The target was a DUF222 domain-containing protein from Nocardia.

Target sequence: MTDSNTAAVADQLADALDNYIVGALEAIGALDLAAMTRERITETVPTLAASLCSDDDEVAAQTVIDLAGVAWPEEPEPVWWRTPVGRMVGRSVGRDDTESVSYSVAAAMLGVATGTVKSMMARERTDLDRHPDGGLTRASVLARIARLDRA

Starting minibinder sequence: STPLEEVKAIHRKYMKQVNKLLDEHKAQGGKEPLKELKKKGDKIHAKLKKKLKKYFKENLDPDTIKGIFIAVMISVLLLKMKKRIEKYIAEQ

Backbone model:
Amino acid sequence: MTDSNTAAVADQLADALDNYIVGALEAIGALDLAAMTRERITETVPTLAASLCSDDDEVAAQTVIDLAGVAWPEEPEPVWWRTPVGRMVGRSVGRDDTESVSYSVAAAMLGVATGTVKSMMARERTDLDRHPDGGLTRASVLARIARLDRA
Amino acid sequence: STPLEEVKAIHRKYMKQVNKLLDEHKAQGGKEPLKELKKKGDKIHAKLKKKLKKYFKENLDPDTIKGIFIAVMISVLLLKMKKRIEKYIAEQ
């Protein structure tokens, strides 16, 4: 993972945490706490971004678990899955290259609706591969994500 | 409570069982063969997977935005447990 991607993740996390936590403190008039919290976010976010982008699967997975519902909503719009944070959350799914992912999980990783993945699989020539145990191979989903990032 | 809180609570319950299993192995000087330890860990993982899939089937629609989010979270929760077990075994 490049330093520029980790920086983009950090920027997105900082904005999300500012909006949810600092915004709430300002709304109740707790302006000194808001300022202190903003400073702490600035200090902490690089570590959170590094953990989310970590090559250590357990660290990355734990970071997703800790931040879910805090740094992003429980109902993210489909486009969110293609943001720097959304892509790292999707990457944490099925990090074993031989493991299958369901169509709905693949859709999240690709930033599309599940019906779109189903349509892709119905096409004669798709770059997504069926897994023998059902669903899609993680490797084919990641390969498609890499092609989308070049565009 | 929210579906995210519920799946996290289910995961915590079974993660405690994994941690107890690994702590007991360490406390007994690692006498139990790692192959048998992994088998026990995999059984706990299978129970967690079954419980999370049942919760999802009963409470969520896989075609909704929330259902997709929770399906992703379930996969991450299962991965966390799998990697905890694998890391312990690799350290032995």
């Amino acid at each position: 993972m490049t330093d520029s991607n980790t920086a983009a993740v950090a920027d997105q996390l900082a904005d999300a945490l500012d909006n949810y936590i600092v915004g709430a403190l300002e709304a109740i008039g707790a302006l000194d706490l808001a300022a202190m919290t903003r400073e702490r976010i600035t200090e902490t976010v690089p570590t959170l971004a590094a953990s989310l982008c970590s090559d250590d699967d357990e660290v990355a997975a734990q970071t997703v678990i800790d931040l879910a519902g805090v740094a992003w909503p429980e109902e993210p719009e489909p486009v969110w899955w293609r943001t720097p944070v959304g892509r790292m959350v999707g990457r944490s799914v099925g990090r074993d290259d031989t493991e299958s992912v369901s169509y709905s999980v693949a859709a999240a990783m690709l930033g599309v609706a599940t019906g779109t993945v189903k349509s892709m699989m119905a096409r004669e020539r798709t770059d997504l591969d069926r897994h023998p145990d059902g669903g899609l191979t993680r490797a084919s989903v990641l390969a498609r994500i890499a092609r989308l990032d070049r565009a | 409570s929210t579906p995210l809180e519920e799946v996290k609570a289910i995961h915590r319950k079974y993660m405690k069982q994994v941690n107890k299993l690994l702590d007991e192995h360490k406390a007994q000087g690692g006498k139990e063969p790692l192959k048998e330890l992994k088998k026990k860990g995999d059984k706990i993982h299978a129970k967690l997977k079954k419980k999370l899939k049942k919760y999802f089937k009963e409470n969520l629609d896989p075609d909704t935005i929330k259902g997709i989010f929770i399906a992703v979270m379930i996969s991450v929760l299962l991965l966390k447990m799998k990697k905890r077990i694998e890391k312990y075994i690799a350290e032995q």

All structures and changes in binding were predicted computationally, and none was measured in the laboratory.

## Step 1: Lys8 and Phe69

When threonine in place of Lys8 and valine in place of Phe69 were introduced into the starting binder, predicted binding was greatly weakened. Lys8 had hydrogen-bonded to the backbone of target Ile65, while Phe69 had rested against target Trp72, Glu74, Pro76 and Trp81. The variant could not be placed reliably on the target, and neither mutation could be blamed alone.

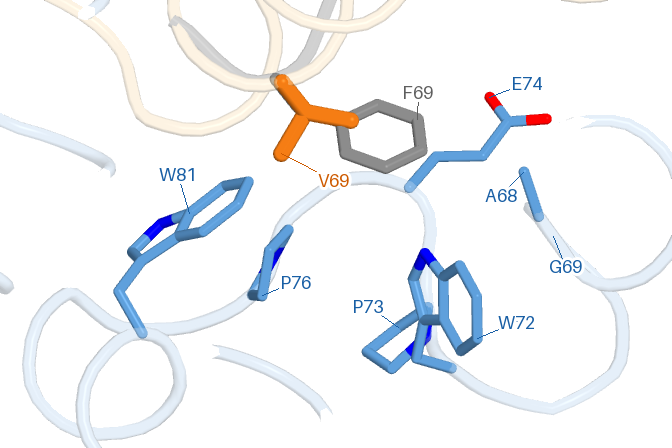
Valine in place of Phe69, overlaid on the starting pose near target Trp72 and Trp81 (old side chain gray, new orange, target residues blue). Each close-up shows one of several predicted models, with close polar atoms joined by dashes; the discussion ignores those that don't recur across predictions.

## Step 2: Phe69 and Leu79

With leucine in place of Phe69 and glutamate in place of Leu79, computed affinity turned out far lower. Leu79 had touched target Arg95, which glutamate could in principle pair with, but no dependable complex emerged. The loss of nonpolar surface at either position may have contributed.

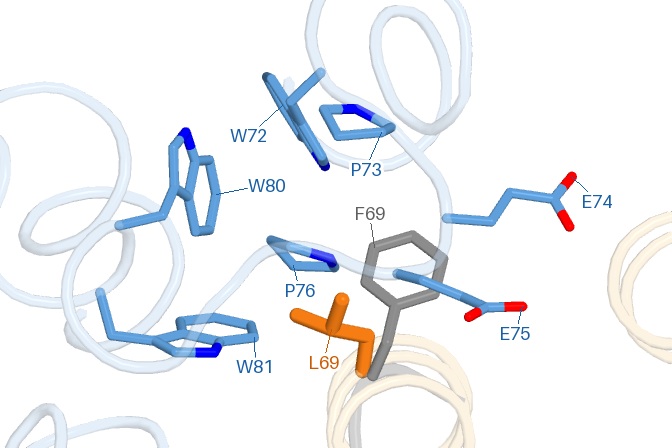
Leucine in place of Phe69, overlaid on the starting pose near target Trp72, Pro76 and Trp81.

## Step 3: Leu4 and Lys83

For the variant with asparagine in place of Leu4 and histidine in place of Lys83, the modelled interface bound far worse. Leu4 had met target Ala68 and Glu74, and Lys83 had formed a salt bridge with target Asp57. A mostly neutral histidine would probably lose that bridge, although the new geometry was uncertain.

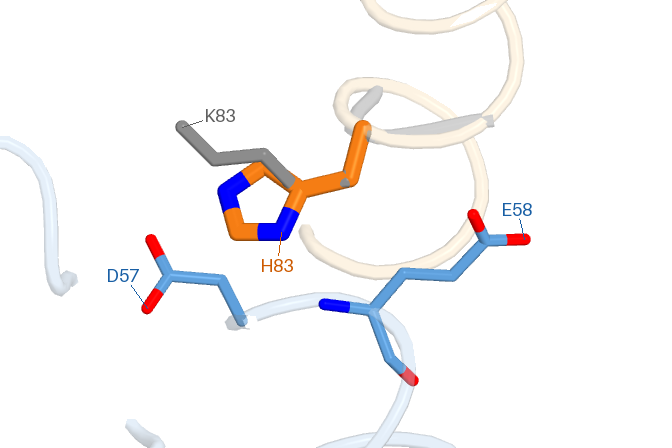
Histidine in place of Lys83, overlaid on the starting pose near target Asp57 and Glu58.

## Step 4: Ile65 and Leu77

When the binder received alanine in place of Ile65 and proline in place of Leu77, predicted binding declined sharply. The original residues had contacted target Glu75 and target Ile65, respectively. No reliable arrangement was found, possibly because a proline midway along the binder's third helix distorted its main binding surface.

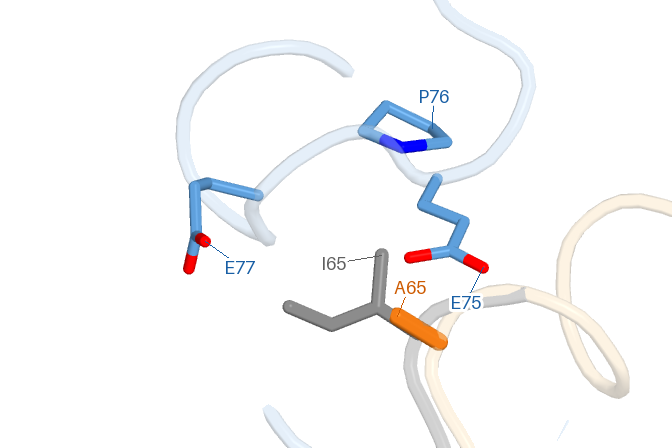
Alanine in place of binder Ile65, near target Glu75, Pro76 and Glu77.

## Step 5: Lys8 and Lys83

The variant with leucine in place of Lys8 and asparagine in place of Lys83 was expected to bind far more weakly than the starting design. Its contacts could not be established. Both mutations removed positive charge against an acidic target, including the partner of target Asp57.

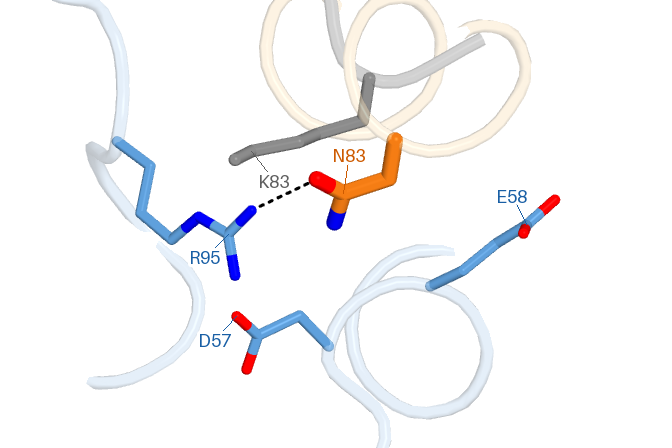
Asparagine in place of Lys83, near target Asp57, Glu58 and Arg95.

## Step 6: Lys8 and Arg84

When tyrosine in place of Lys8 and glutamate in place of Arg84 were introduced, modelled binding was severely weakened. Arg84 had lain against target Glu58, which might repel a glutamate, and tyrosine may have fitted poorly beside target Ile65. The predicted complex was too uncertain to confirm either explanation.

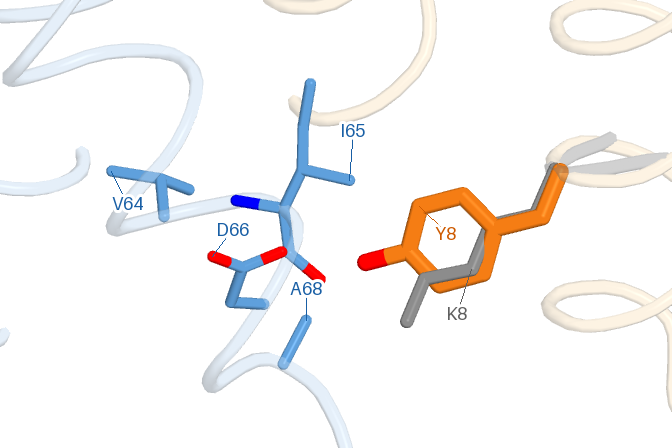
Tyrosine in place of Lys8, overlaid on the starting pose near target Ile65 and Asp66.

## Step 7: Lys8 and Phe69

With histidine in place of Lys8 and aspartate in place of Phe69, predicted affinity proved much lower. The binder's position was unresolved, but a short, charged side chain plausibly suited the target's tryptophans less well than an aromatic ring had.

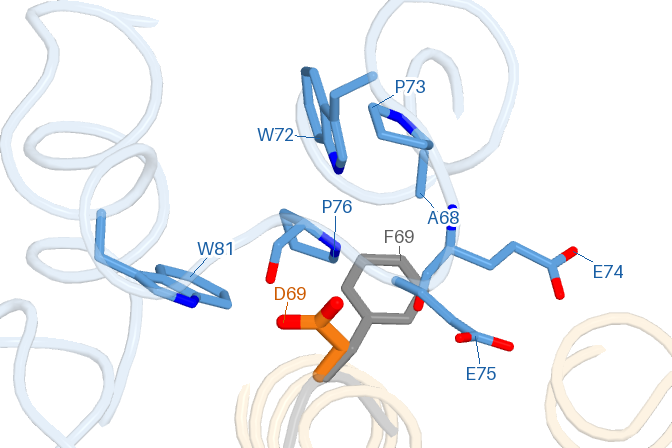
Aspartate in place of Phe69, overlaid on the starting pose near target Trp72, Glu74 and Trp81.

## Step 8: Leu77 and Leu79

For the variant with glutamine in place of Leu77 and isoleucine in place of Leu79, the computed interface bound much worse, leaving the starting sequence as the best design so far. No trustworthy placement emerged. Glutamine may have compromised the hydrophobic contact with target Ile65, and isoleucine generally favors helices less than leucine does.

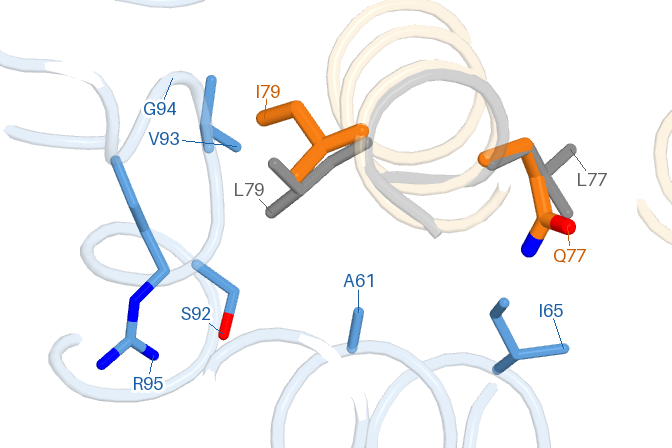
Glutamine in place of Leu77 and isoleucine in place of Leu79, overlaid on the starting pose near target Ile65 and Arg95.

## Step 9: Ile65 and Lys80

When the binder received glutamine in place of Ile65 and histidine in place of Lys80, predicted binding improved, and both mutations were carried forward. Gln65 kept the contact with target Glu75 and also reached Glu77. His80 gave up lysine's salt bridge to target Glu58 but remained against target Ala61, Gln62 and Ile65, adding a hydrogen bond to Gln62. Either mutation could have supplied the gain.

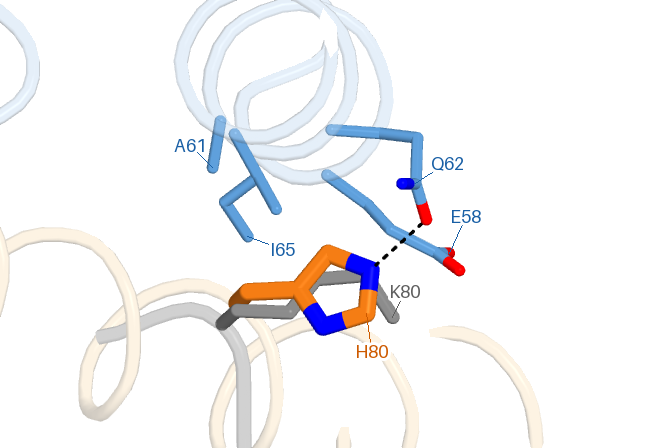
Histidine in place of Lys80, near target Glu58, Ala61, Gln62 and Ile65.

## Step 10: Gln65 and Ile68

The variant with proline in place of Gln65 and glutamine in place of Ile68 was expected to bind more strongly than the best design so far, which it replaced. Pro65 only grazed target Glu75 and Pro76. Gln68 preserved the contacts with target Ser104 and Ala108 while hydrogen-bonding to target Thr114 and the backbone of Val112. The backbone of binder Pro62 also gained a hydrogen bond to that threonine. These polar interactions may explain the improvement, although proline, which is often tolerated near the start of a helix, could have contributed.

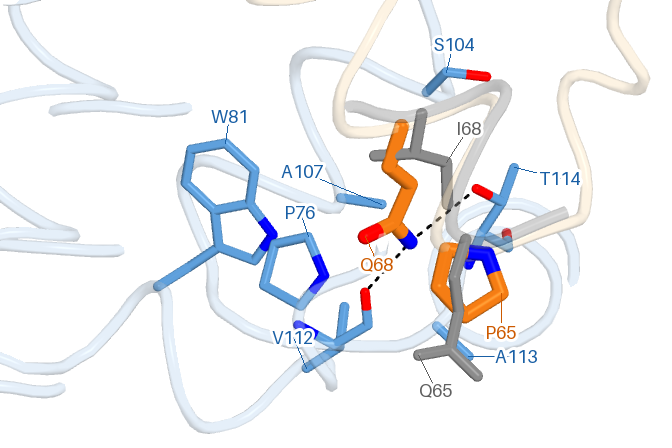
Proline in place of Gln65 and glutamine in place of Ile68, near target Pro76, Val112 and Thr114.

## Step 11: Asn19 and Lys66

When aspartate in place of Asn19 and leucine in place of Lys66 were introduced, predicted binding was left essentially unchanged, and neither was retained. Position 19 made no lasting contact in either form. Leu66 still touched target Glu75 but could not form the salt bridge, suggesting that this bridge was dispensable.

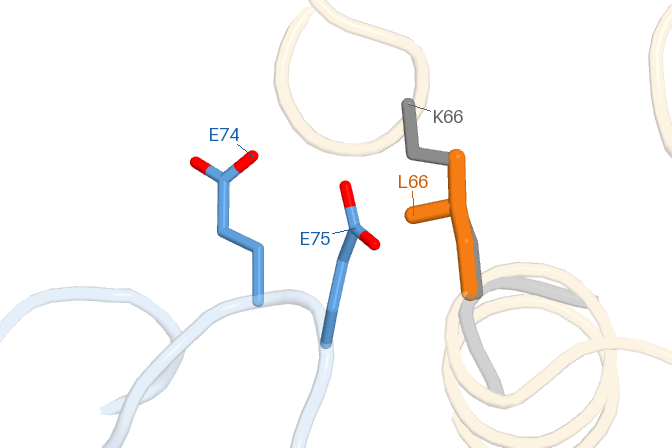
Leucine in place of Lys66, near target Glu74 and Glu75.

## Step 12: Lys66 and Phe69

With asparagine in place of Lys66 and glutamine in place of Phe69, computed affinity turned out about the same, and the pair was set aside. Asn66 stayed against target Glu75 without a salt bridge, and binder Pro65 now pressed against it too. Gln69 lost contact with target Trp81 but kept Glu74 and Pro76 and hydrogen-bonded to Trp72, perhaps compensating for the missing ring.

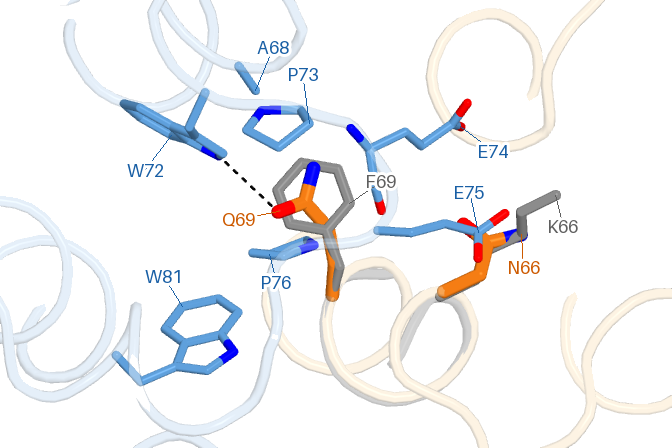
Asparagine in place of Lys66 and glutamine in place of Phe69, near target Trp72 and Glu75.

## Step 13: Thr2 and Val72

For the variant with lysine in place of Thr2 and arginine in place of Val72, the modelled interface bound about as well, and the mutations were not adopted. Lys2 lost threonine's faint contact with target Glu74. Arg72 kept valine's target neighbors, Trp81, Val93 and Val105, reached Trp72 and Ala108, and hydrogen-bonded to the Ser104 backbone. Losses elsewhere, including the bond between binder Pro62 and target Thr114, may have offset these additions.

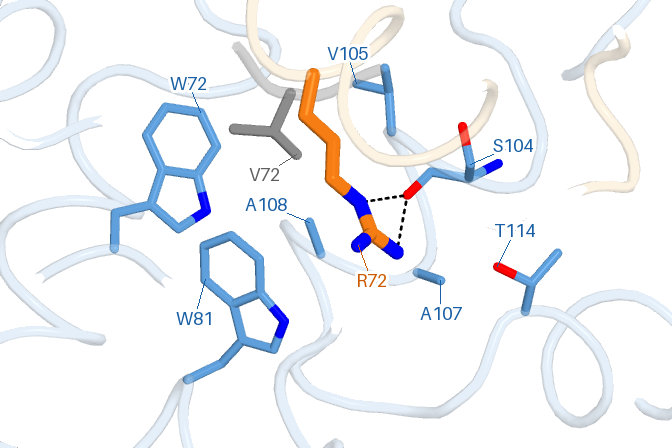
Arginine in place of Val72, near target Trp81, Ser104 and Val105.

## Step 14: Pro65 and Gln68

When tyrosine in place of Pro65 and tryptophan in place of Gln68 were introduced, predicted binding declined, and both were discarded. Tyr65 lay against target Glu75, Glu77 and Pro78, and Trp68 spread over a nonpolar patch including target Trp81 and Ala108. The hydrogen bonds from position 68 to target Val112 and Thr114 disappeared, however, and the added bulk apparently did not make up for them.

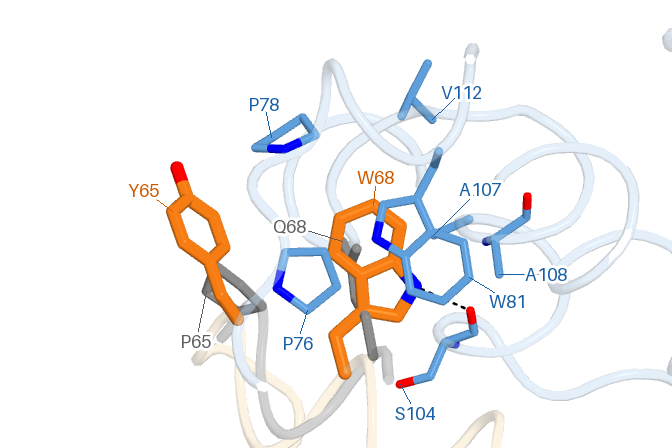
Tyrosine in place of Pro65 and tryptophan in place of Gln68, near target Pro78, Trp81 and Val112.

## Step 15: Thr2 and Gln17

The variant with serine in place of Thr2 and glutamate in place of Gln17 was expected to bind on par with the best design so far, and was not kept. Position 17 had no persistent contact before or after. Ser2 hydrogen-bonded to target Glu74 and binder Lys82 gained a salt bridge to target Asp96, but binder Gln68 lost its bond to target Thr114, possibly canceling the benefit.

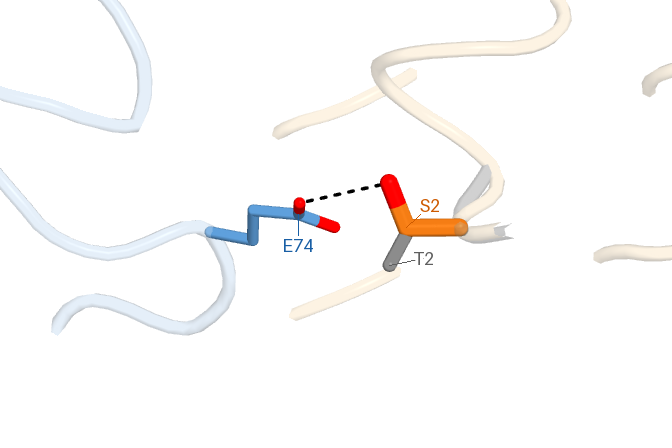
Serine in place of Thr2, near target Glu74.

## The best design and the target's preferences

The best design overall came from step 10. It carried Pro65, Gln68 and His80 and was predicted to bind far better than the starting design.

Final sequence: STPLEEVKAIHRKYMKQVNKLLDEHKAQGGKEPLKELKKKGDKIHAKLKKKLKKYFKENLDPDTPKGQFIAVMISVLLLHMKKRIEKYIAEQ

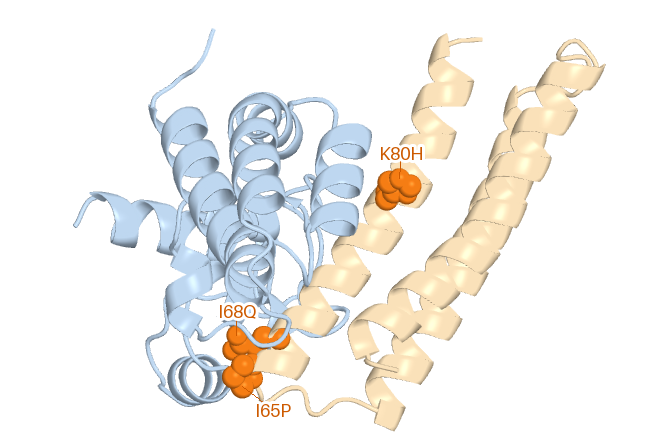
The final complex, with the target pale blue, the binder pale orange and side chains that differ from the start as orange spheres.

The predictions favored a helix with a nonpolar center, in which binder Phe69 and Val72 met the surface around target Trp81, and binder Met73, Val76 and Leu77 covered target Ile65, supported by Leu4 and Lys8 from the binder's first helix. Hydrogen-bonding side chains flanked this center, with Gln68 facing target Val112 and Thr114 and His80 facing target Gln62, although each arrived alongside a mutation at binder position 65. The binder's basic Lys83, Arg84 and Lys87 complemented target Asp56, Asp57 and Glu58.

Binder positions 66, 69 and 72 tolerated some substitution without predicted gain. Because all mutations were paired, the changes to avoid remained inferences: proline in the middle of the binding helix, bulky aromatics at positions 65 and 68 together, replacement of Lys8 or Leu77, and loss of positive charge opposite the target's acidic patch.